# Side-chain replacements in an antibody Fv directed at a RelE/ParE toxin

The target is a bacterial RelE/ParE family toxin from a type II toxin-antitoxin system. Its site is largely helical and combines a stretch near the C-terminus with a few residues near the N-terminus.

Target sequence: MRVFKTRTFQRWAAKSGVTDAMLRDVIAQMERGLIDVDLGGHLYKQRVALPGRGKSGSTRTIIATRFVDVLFFLYGFEKNDRDNISAKELALYRRLAHELLDMNDMQIVAALGKQILTEVSR

Starting Fv: VH: QVQLVQSGAEVKKPGASVKVSCKASGYDFTIYTIHWVRQAPGQGLEWMGYIDPLDGKTNYHQNFKDRVTMTRDTSISTAYMELSRLRSDDTAVYYCARFLRVLGVPIGFDPWGQGTTVTVSS VL: DIVMSQSPSSLSASVGDRVTITCKSSQSLSGTDDRVPSVAWYQQKPGKSPKLLIYWADTRQSGVPDRFSGSGSGTDFTLTISSLQPEDFATYYCQQDESGVTFGQGTKLEIK

In silico complex, binder last:
Amino acid sequence: MRVFKTRTFQRWAAKSGVTDAMLRDVIAQMERGLIDVDLGGHLYKQRVALPGRGKSGSTRTIIATRFVDVLFFLYGFEKNDRDNISAKELALYRRLAHELLDMNDMQIVAALGKQILTEVSR
Amino acid sequence: QVQLVQSGAEVKKPGASVKVSCKASGYDFTIYTIHWVRQAPGQGLEWMGYIDPLDGKTNYHQNFKDRVTMTRDTSISTAYMELSRLRSDDTAVYYCARFLRVLGVPIGFDPWGQGTTVTVSS
Amino acid sequence: DIVMSQSPSSLSASVGDRVTITCKSSQSLSGTDDRVPSVAWYQQKPGKSPKLLIYWADTRQSGVPDRFSGSGSGTDFTLTISSLQPEDFATYYCQQDESGVTFGQGTKLEIK
């Protein structure tokens, strides 16, 4: 399964010290069926283990995938001012997920070439 | 198959109004904005404005904002454009078009409706 | 409004020819740090609606033959047809969407 980050997520991950290795661990858990929150509409909210802090940390990611061929990290956030996703935020995430999951292979190649997306390294 | 299907041709007198419909199928109608573009006989393409089907927000080109109203009905996946106080130079083909984006980055119009001919004559 | 000036307004060419249509914007279309030009190209045949050919200045839409290509940055953009076919008779439009939406005036391509 190919895994991508949005530009927004990449910028957040860099600031937050979230590495591709940590993201691979999240993906491996999801592939084993360990889903933290199913938001519906192919969206998931997953915890990211930070070094020395375990999974009880406040770092969360929003993920779009059908668990077939592609997975997209959309958004990340730290420290809980807001545990719940508002209806307005969820509608926005569903719009973005739909845009991403509707891409064909040519559009993905184009988005990578324009650095709108980056691929998670192995 | 993604399609936009428009209402049939209209013949109007100066001073009247016309309302053109645009029915979407093959995708979630609320994801992308619907734009309206007209083309006078023998002329180029003229952008009129858009509606966001999610919340009904509109943005009109200054040349039309006093005479155009764009609406939608999400229950039947249909957008509408109404142009009032018609003049003879409003004679044109009127197109609806879906505006594609990825993560807010514009792609372009795909698909277009088949066009609706509006003739304004005394 | 950003003006999109196309050149030429019309041209006549033979099957197999290489054809280039240019579009010049009244201000730079580089965007911000994203560096993705918000420029698209459309083909319109008589009596038909426009068809998206190229987006982001150089990216071919799915189903568009590889003889169509786009290039350019800043204010200068081109559409190229590398080997003209009889079905390429049409009017071609450039379009920007960085600030509002504007179309070029069109280039009518006639095949002889």

All structures and binding outcomes here are computed, and none has been tested by experiment. Numbering is sequential along each chain. Antibody residues are labelled VH or VL, and unlabelled residues belong to the toxin.

Initially, CDR-H1 and CDR-H2 gather around R95, CDR-H3 lies against L100, M103 and I116, and VL surrounds K114. Each candidate is made from the best design so far, called the parent sequence, and compared with it.

## Candidate 1

VH G104→K and VL R60→L are predicted to leave binding essentially unchanged. Old and new residues alike only graze the toxin, VH 104 at E99 and VL 60 at M106, which may explain why such different chemistry is tolerated. The parent sequence stays.

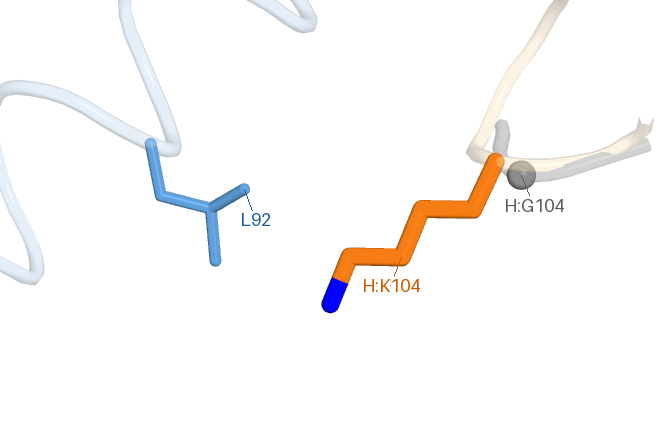
VH G104→K near L92, with the old residue in gray, the new side chain in orange and the toxin in blue. In every panel, a dashed line is a polar contact in that particular model; the description keeps to bonds found in a majority of the models.

## Candidate 2

Pairing VH V105→F with VL D58→Y is predicted to diminish binding greatly. In the parent, VH V105 rests against I116, and VL D58 in CDR-L2 forms a salt bridge with K114. The candidate cannot be placed reliably, so its contacts are unknown. Crowding by phenylalanine and loss of the charge pair are both plausible causes. Neither replacement is kept.

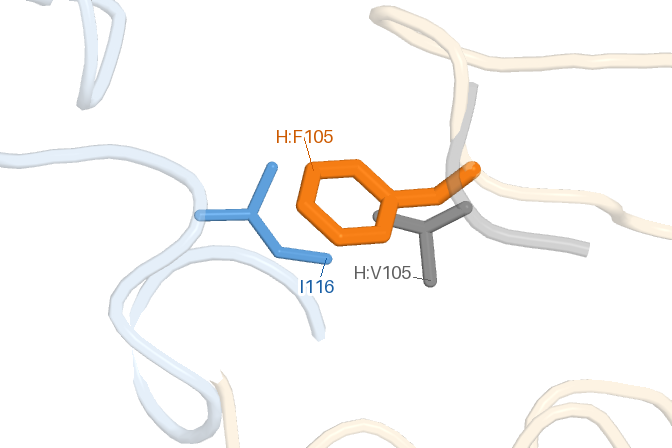
VH V105→F beside toxin I116.

## Candidate 3

In CDR-H3, VH R101→A and VH V102→I are predicted to boost binding. The arginine sits close to another positive residue, R95, whereas alanine is neutral and merely brushes E99. Isoleucine preserves valine's contact with M103 and offers more nonpolar surface. Relief of repulsion and fuller packing could each contribute. This candidate becomes the parent sequence.

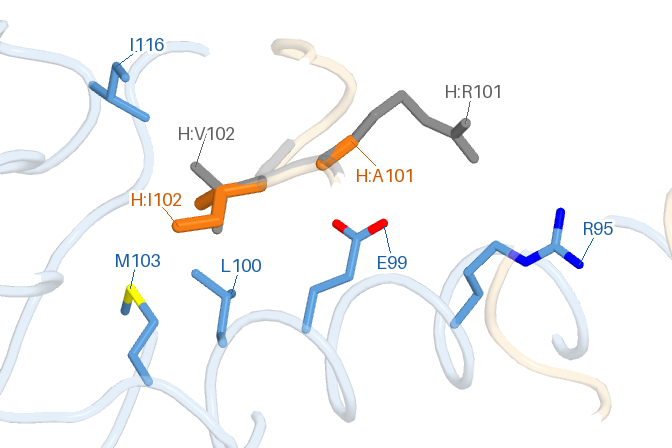
VH R101→A and VH V102→I among toxin R95, E99, L100, M103 and I116.

## Candidate 4

With VH L103→K and VL T59→A, predicted binding falls sharply. The leucine nestles among T6, L96, L100 and I116. Lysine retains the backbone hydrogen bond to E99 and adds a hydrogen bond to T8, but loses L100 and I116, suggesting that a charge suits this hydrophobic patch poorly.

VL 59 makes only glancing contact before and after, although its share of the loss cannot be separated. New packing of VL Y55 against A110 does not compensate, and the pair is discarded.

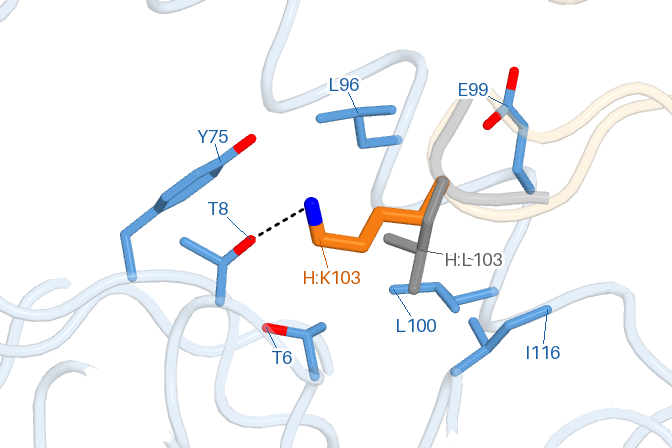
VH L103→K with toxin T6, T8, L96, E99, L100 and I116.

## Candidate 5

VH I31→W, VH Y32→N and VH D52→T together diminish predicted binding. Tryptophan still meets H98 but gives up isoleucine's packing and backbone hydrogen bond with R95. The shorter asparagine no longer reaches E99, and neutral threonine cannot reproduce the salt bridge from VH D52 to R95.

Hydrogen bonds from VH T30 to R95 and from VL S62 to N104 also disappear. A looser hold on R95 is a likely part of the explanation. The parent sequence is retained.

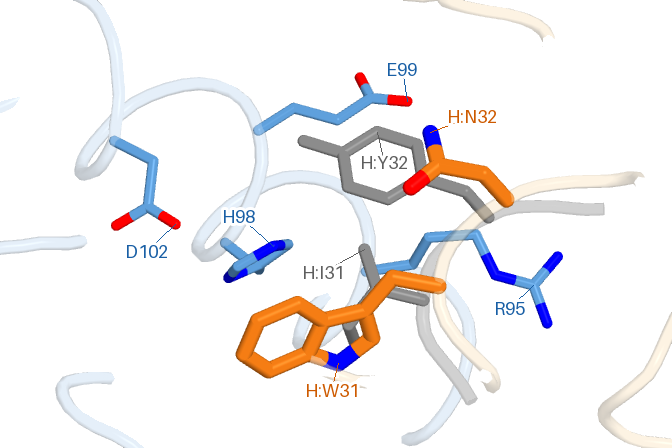
VH I31→W and VH Y32→N facing toxin R95, H98, E99 and D102.

## Candidate 6

Combining VH I31→V, VH G104→Q and VH V105→K is predicted to boost binding. Where glycine hardly meets the toxin, glutamine lies against L96 and hydrogen bonds to E99 through both backbone and side chain. Valine keeps H98 and the backbone bond to R95, though it stops packing against that arginine. Lysine maintains contact with I116, presumably through its hydrocarbon stem.

Elsewhere, VH Y32 gains a hydrogen bond to D102 and VL D33 a salt bridge with R11, while VH L103 slips off I116. The benefit belongs to the three replacements as a set, and all enter the parent sequence.

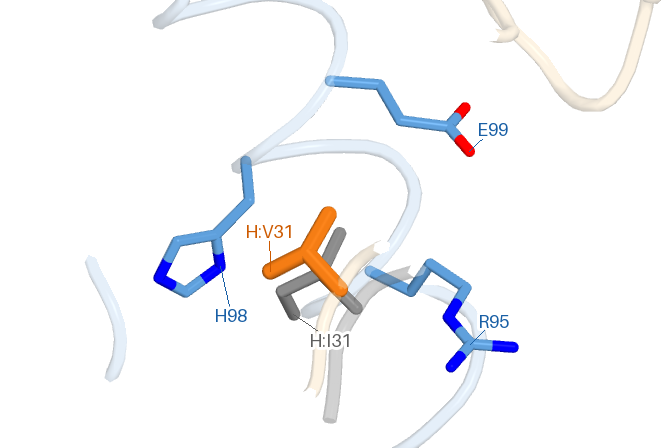
VH I31→V alongside toxin R95, H98 and E99.

## Candidate 7

VH D28→T with VH Y32→S has little effect on predicted binding. VH 28 only skims H98 in either form. Serine gives up tyrosine's packing against E99 and its hydrogen bond to D102, while VH L54 leaves R95 and VH Q104 loses one bond to E99. The contacts do not explain why these losses cost so little. The parent sequence stands.

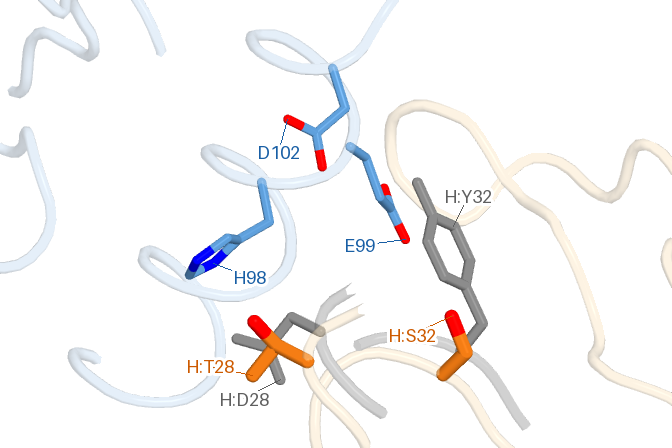
VH D28→T and VH Y32→S near toxin H98, E99 and D102.

## Candidate 8

VH I102→H and VL W56→I are predicted to diminish binding severely. In the parent, VH I102 contacts M103, and the broad ring of VL W56 covers A110, K114 and I116. No dependable pose emerges for the candidate. Histidine is more polar than isoleucine, and isoleucine much smaller than tryptophan, so hydrophobic packing may suffer in both places. Both replacements are dropped.

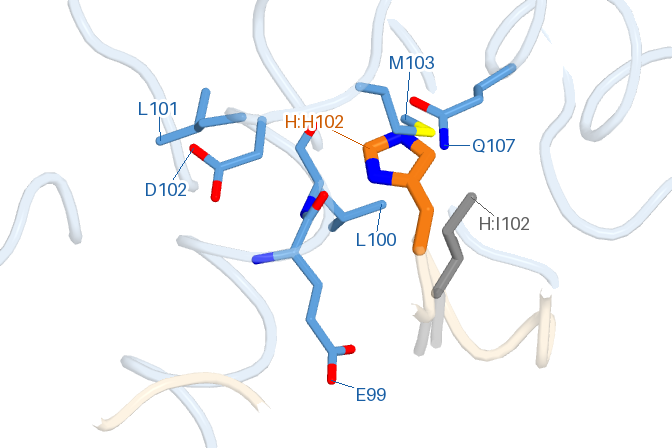
VH I102→H laid onto the parent's pose, with toxin E99, L100, M103 and Q107.

## Candidate 9

Introducing VH Y32→Q, VL V36→P and VL Y55→P brings a large drop in predicted binding. Glutamine loses tyrosine's contacts with E99 and D102, but serine loses these too in candidate 7 with little net effect, which directs suspicion toward the prolines.

VL P36 keeps K114 and adds I116, whereas framework residue VL P55 loses faint contacts with Q107 and A110. Proline restricts the backbone and could distort VL, consistent with VL D33 releasing R11 and VL S62 releasing N104. Nothing is carried forward.

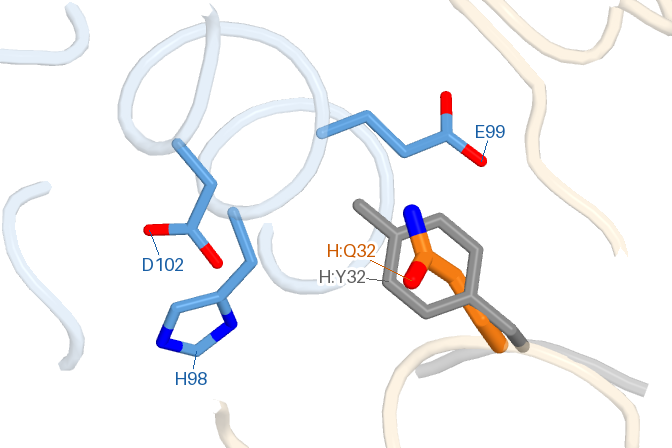
VH Y32→Q opposite toxin H98, E99 and D102.

## Candidate 10

VH Y32→K plus VH I107→L is predicted to boost binding. Lysine exchanges tyrosine's E99 packing and D102 hydrogen bond for a salt bridge with D102, a natural match for this acidic part of the helix. VH 107 remains at the fringe of Q107.

VH I102 now also reaches Q107, and VL R35 gains a backbone hydrogen bond to K114, although VH L54 leaves R95 and VH Q104 loses one bond to E99. The salt bridge is an attractive explanation, but it is not tested alone. Both replacements join the parent sequence.

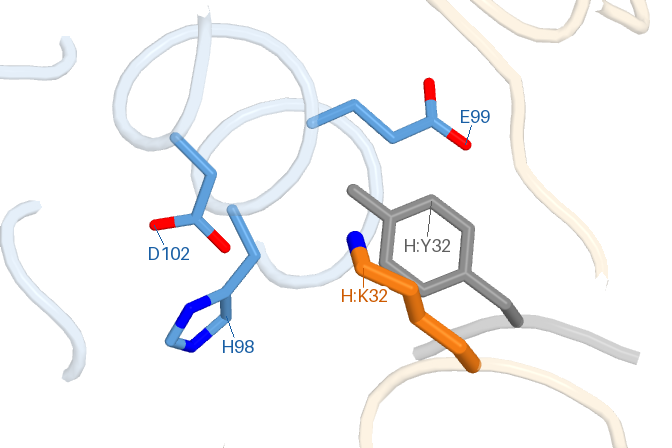
VH Y32→K with toxin H98, E99 and D102.

## Candidate 11

When VH Q104→L accompanies VL R35→Q, predicted binding diminishes. Leucine preserves the L96 contact and the backbone bond to E99. In CDR-L1, glutamine loses arginine's hydrogen bonds to K114 and Q115, and a salt bridge that VL D33 now makes with R7 also breaks. These losses appear to outweigh any relief from removing a positive charge near R7. The parent sequence is unchanged.

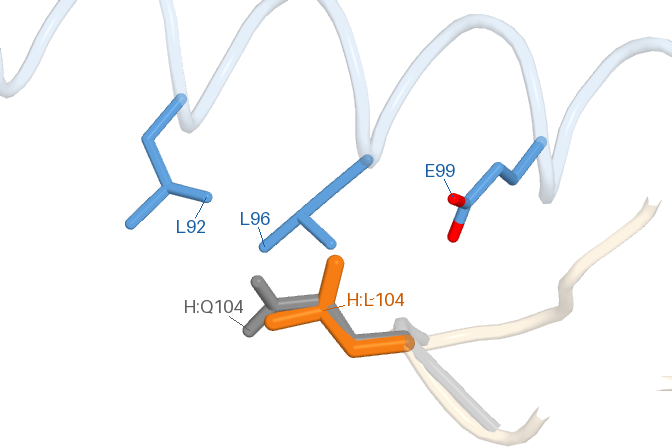
VH Q104→L next to toxin L92, L96 and E99.

## Candidate 12

VL R60→W and VL S62→I leave predicted binding about level. Tryptophan, like arginine, scarcely reaches M106. Isoleucine trades serine's hydrogen bond to N104 for nonpolar contact with M106, perhaps an even exchange. Neither is adopted.

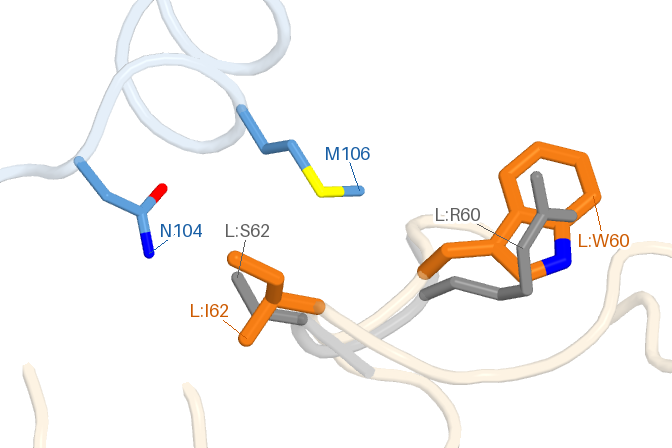
VL R60→W and VL S62→I beside toxin N104 and M106.

## Candidate 13

Together, VH A101→N, VH I102→D and VL T59→F are predicted to diminish binding drastically. VH A101 and VL T59 are marginal contacts in the parent, while VH I102 sits against M103 and Q107. The candidate's pose is too uncertain to interpret. Aspartate would remove nonpolar surface and bring negative charge near E99, though the two enlarged side chains might also interfere. The candidate is set aside.

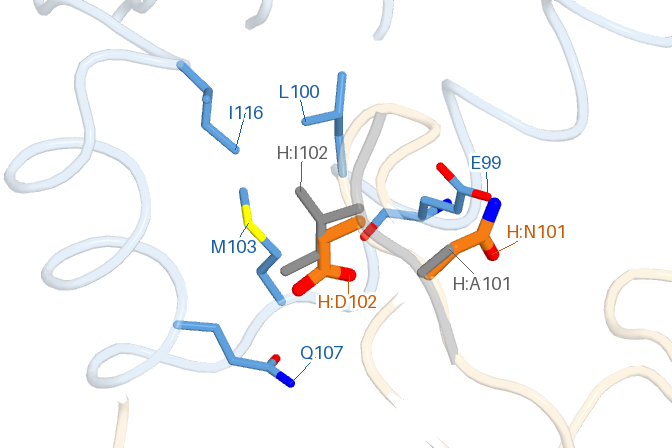
VH A101→N and VH I102→D laid onto the parent's pose, with toxin E99, L100, M103, Q107 and I116.

## Candidate 14

VH V31→I and VH Q104→G restore two starting residues, and predicted binding holds steady. Isoleucine keeps H98 and makes a backbone bond to R95 that valine lacks in the current parent. Glycine loses L96 but retains the backbone bond to E99, and VL S62 releases N104. Either the effects offset each other or neither side chain matters much here. The parent sequence remains.

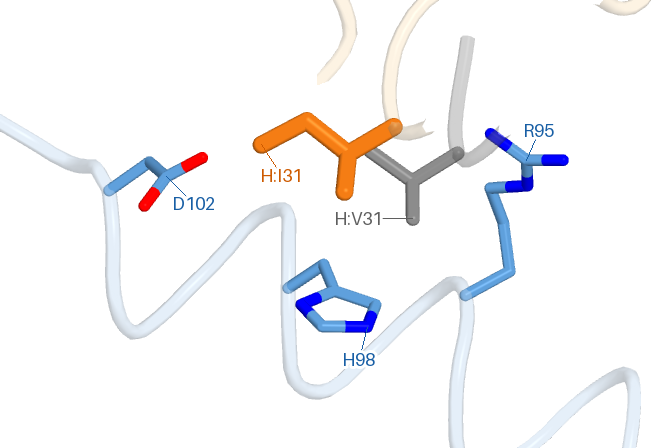
VH V31→I near toxin R95, H98 and D102.

## The resulting design

Candidate 10 is the best overall, with predicted binding far better than that of the starting Fv and a confidently modelled interface. Its VH carries I31→V, Y32→K, R101→A, V102→I, G104→Q, V105→K and I107→L, and its VL is unchanged.

Final Fv: VH: QVQLVQSGAEVKKPGASVKVSCKASGYDFTVKTIHWVRQAPGQGLEWMGYIDPLDGKTNYHQNFKDRVTMTRDTSISTAYMELSRLRSDDTAVYYCARFLAILQKPLGFDPWGQGTTVTVSS VL: DIVMSQSPSSLSASVGDRVTITCKSSQSLSGTDDRVPSVAWYQQKPGKSPKLLIYWADTRQSGVPDRFSGSGSGTDFTLTISSLQPEDFATYYCQQDESGVTFGQGTKLEIK

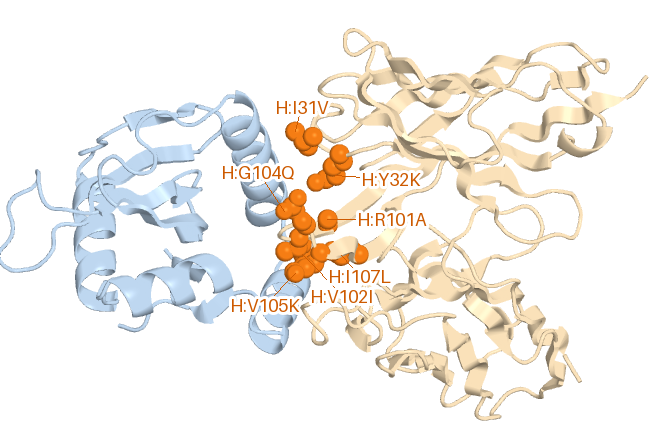
The final complex, with the toxin in pale blue, the Fv in pale orange and side chains that differ from the start as orange spheres.

## What the toxin wants from a binder

The predictions favor a hydrophobic center: an aliphatic residue at VH 102 against M103, leucine at VH 103 against T6, L100 and I116, and tryptophan at VL 56 across A110, K114 and I116. Because replacements are tested in groups, each individual role is an inference.

Around that center, they favor complementary charges, with VH D52 meeting R95, VH K32 meeting D102, VL D58 meeting K114 and VL D33 meeting R7. VL R35 adds hydrogen bonds to K114 and Q115, and a small neutral residue at VH 101 avoids repelling R95. VH 28, VH 104, VL 60 and VL 62 appear more permissive.

The predictions argue against polar or charged residues at VH 102 and VH 103, a smaller side chain at VL 56, removal of the acidic partners of R95 and K114, and paired prolines at VL 36 and VL 55.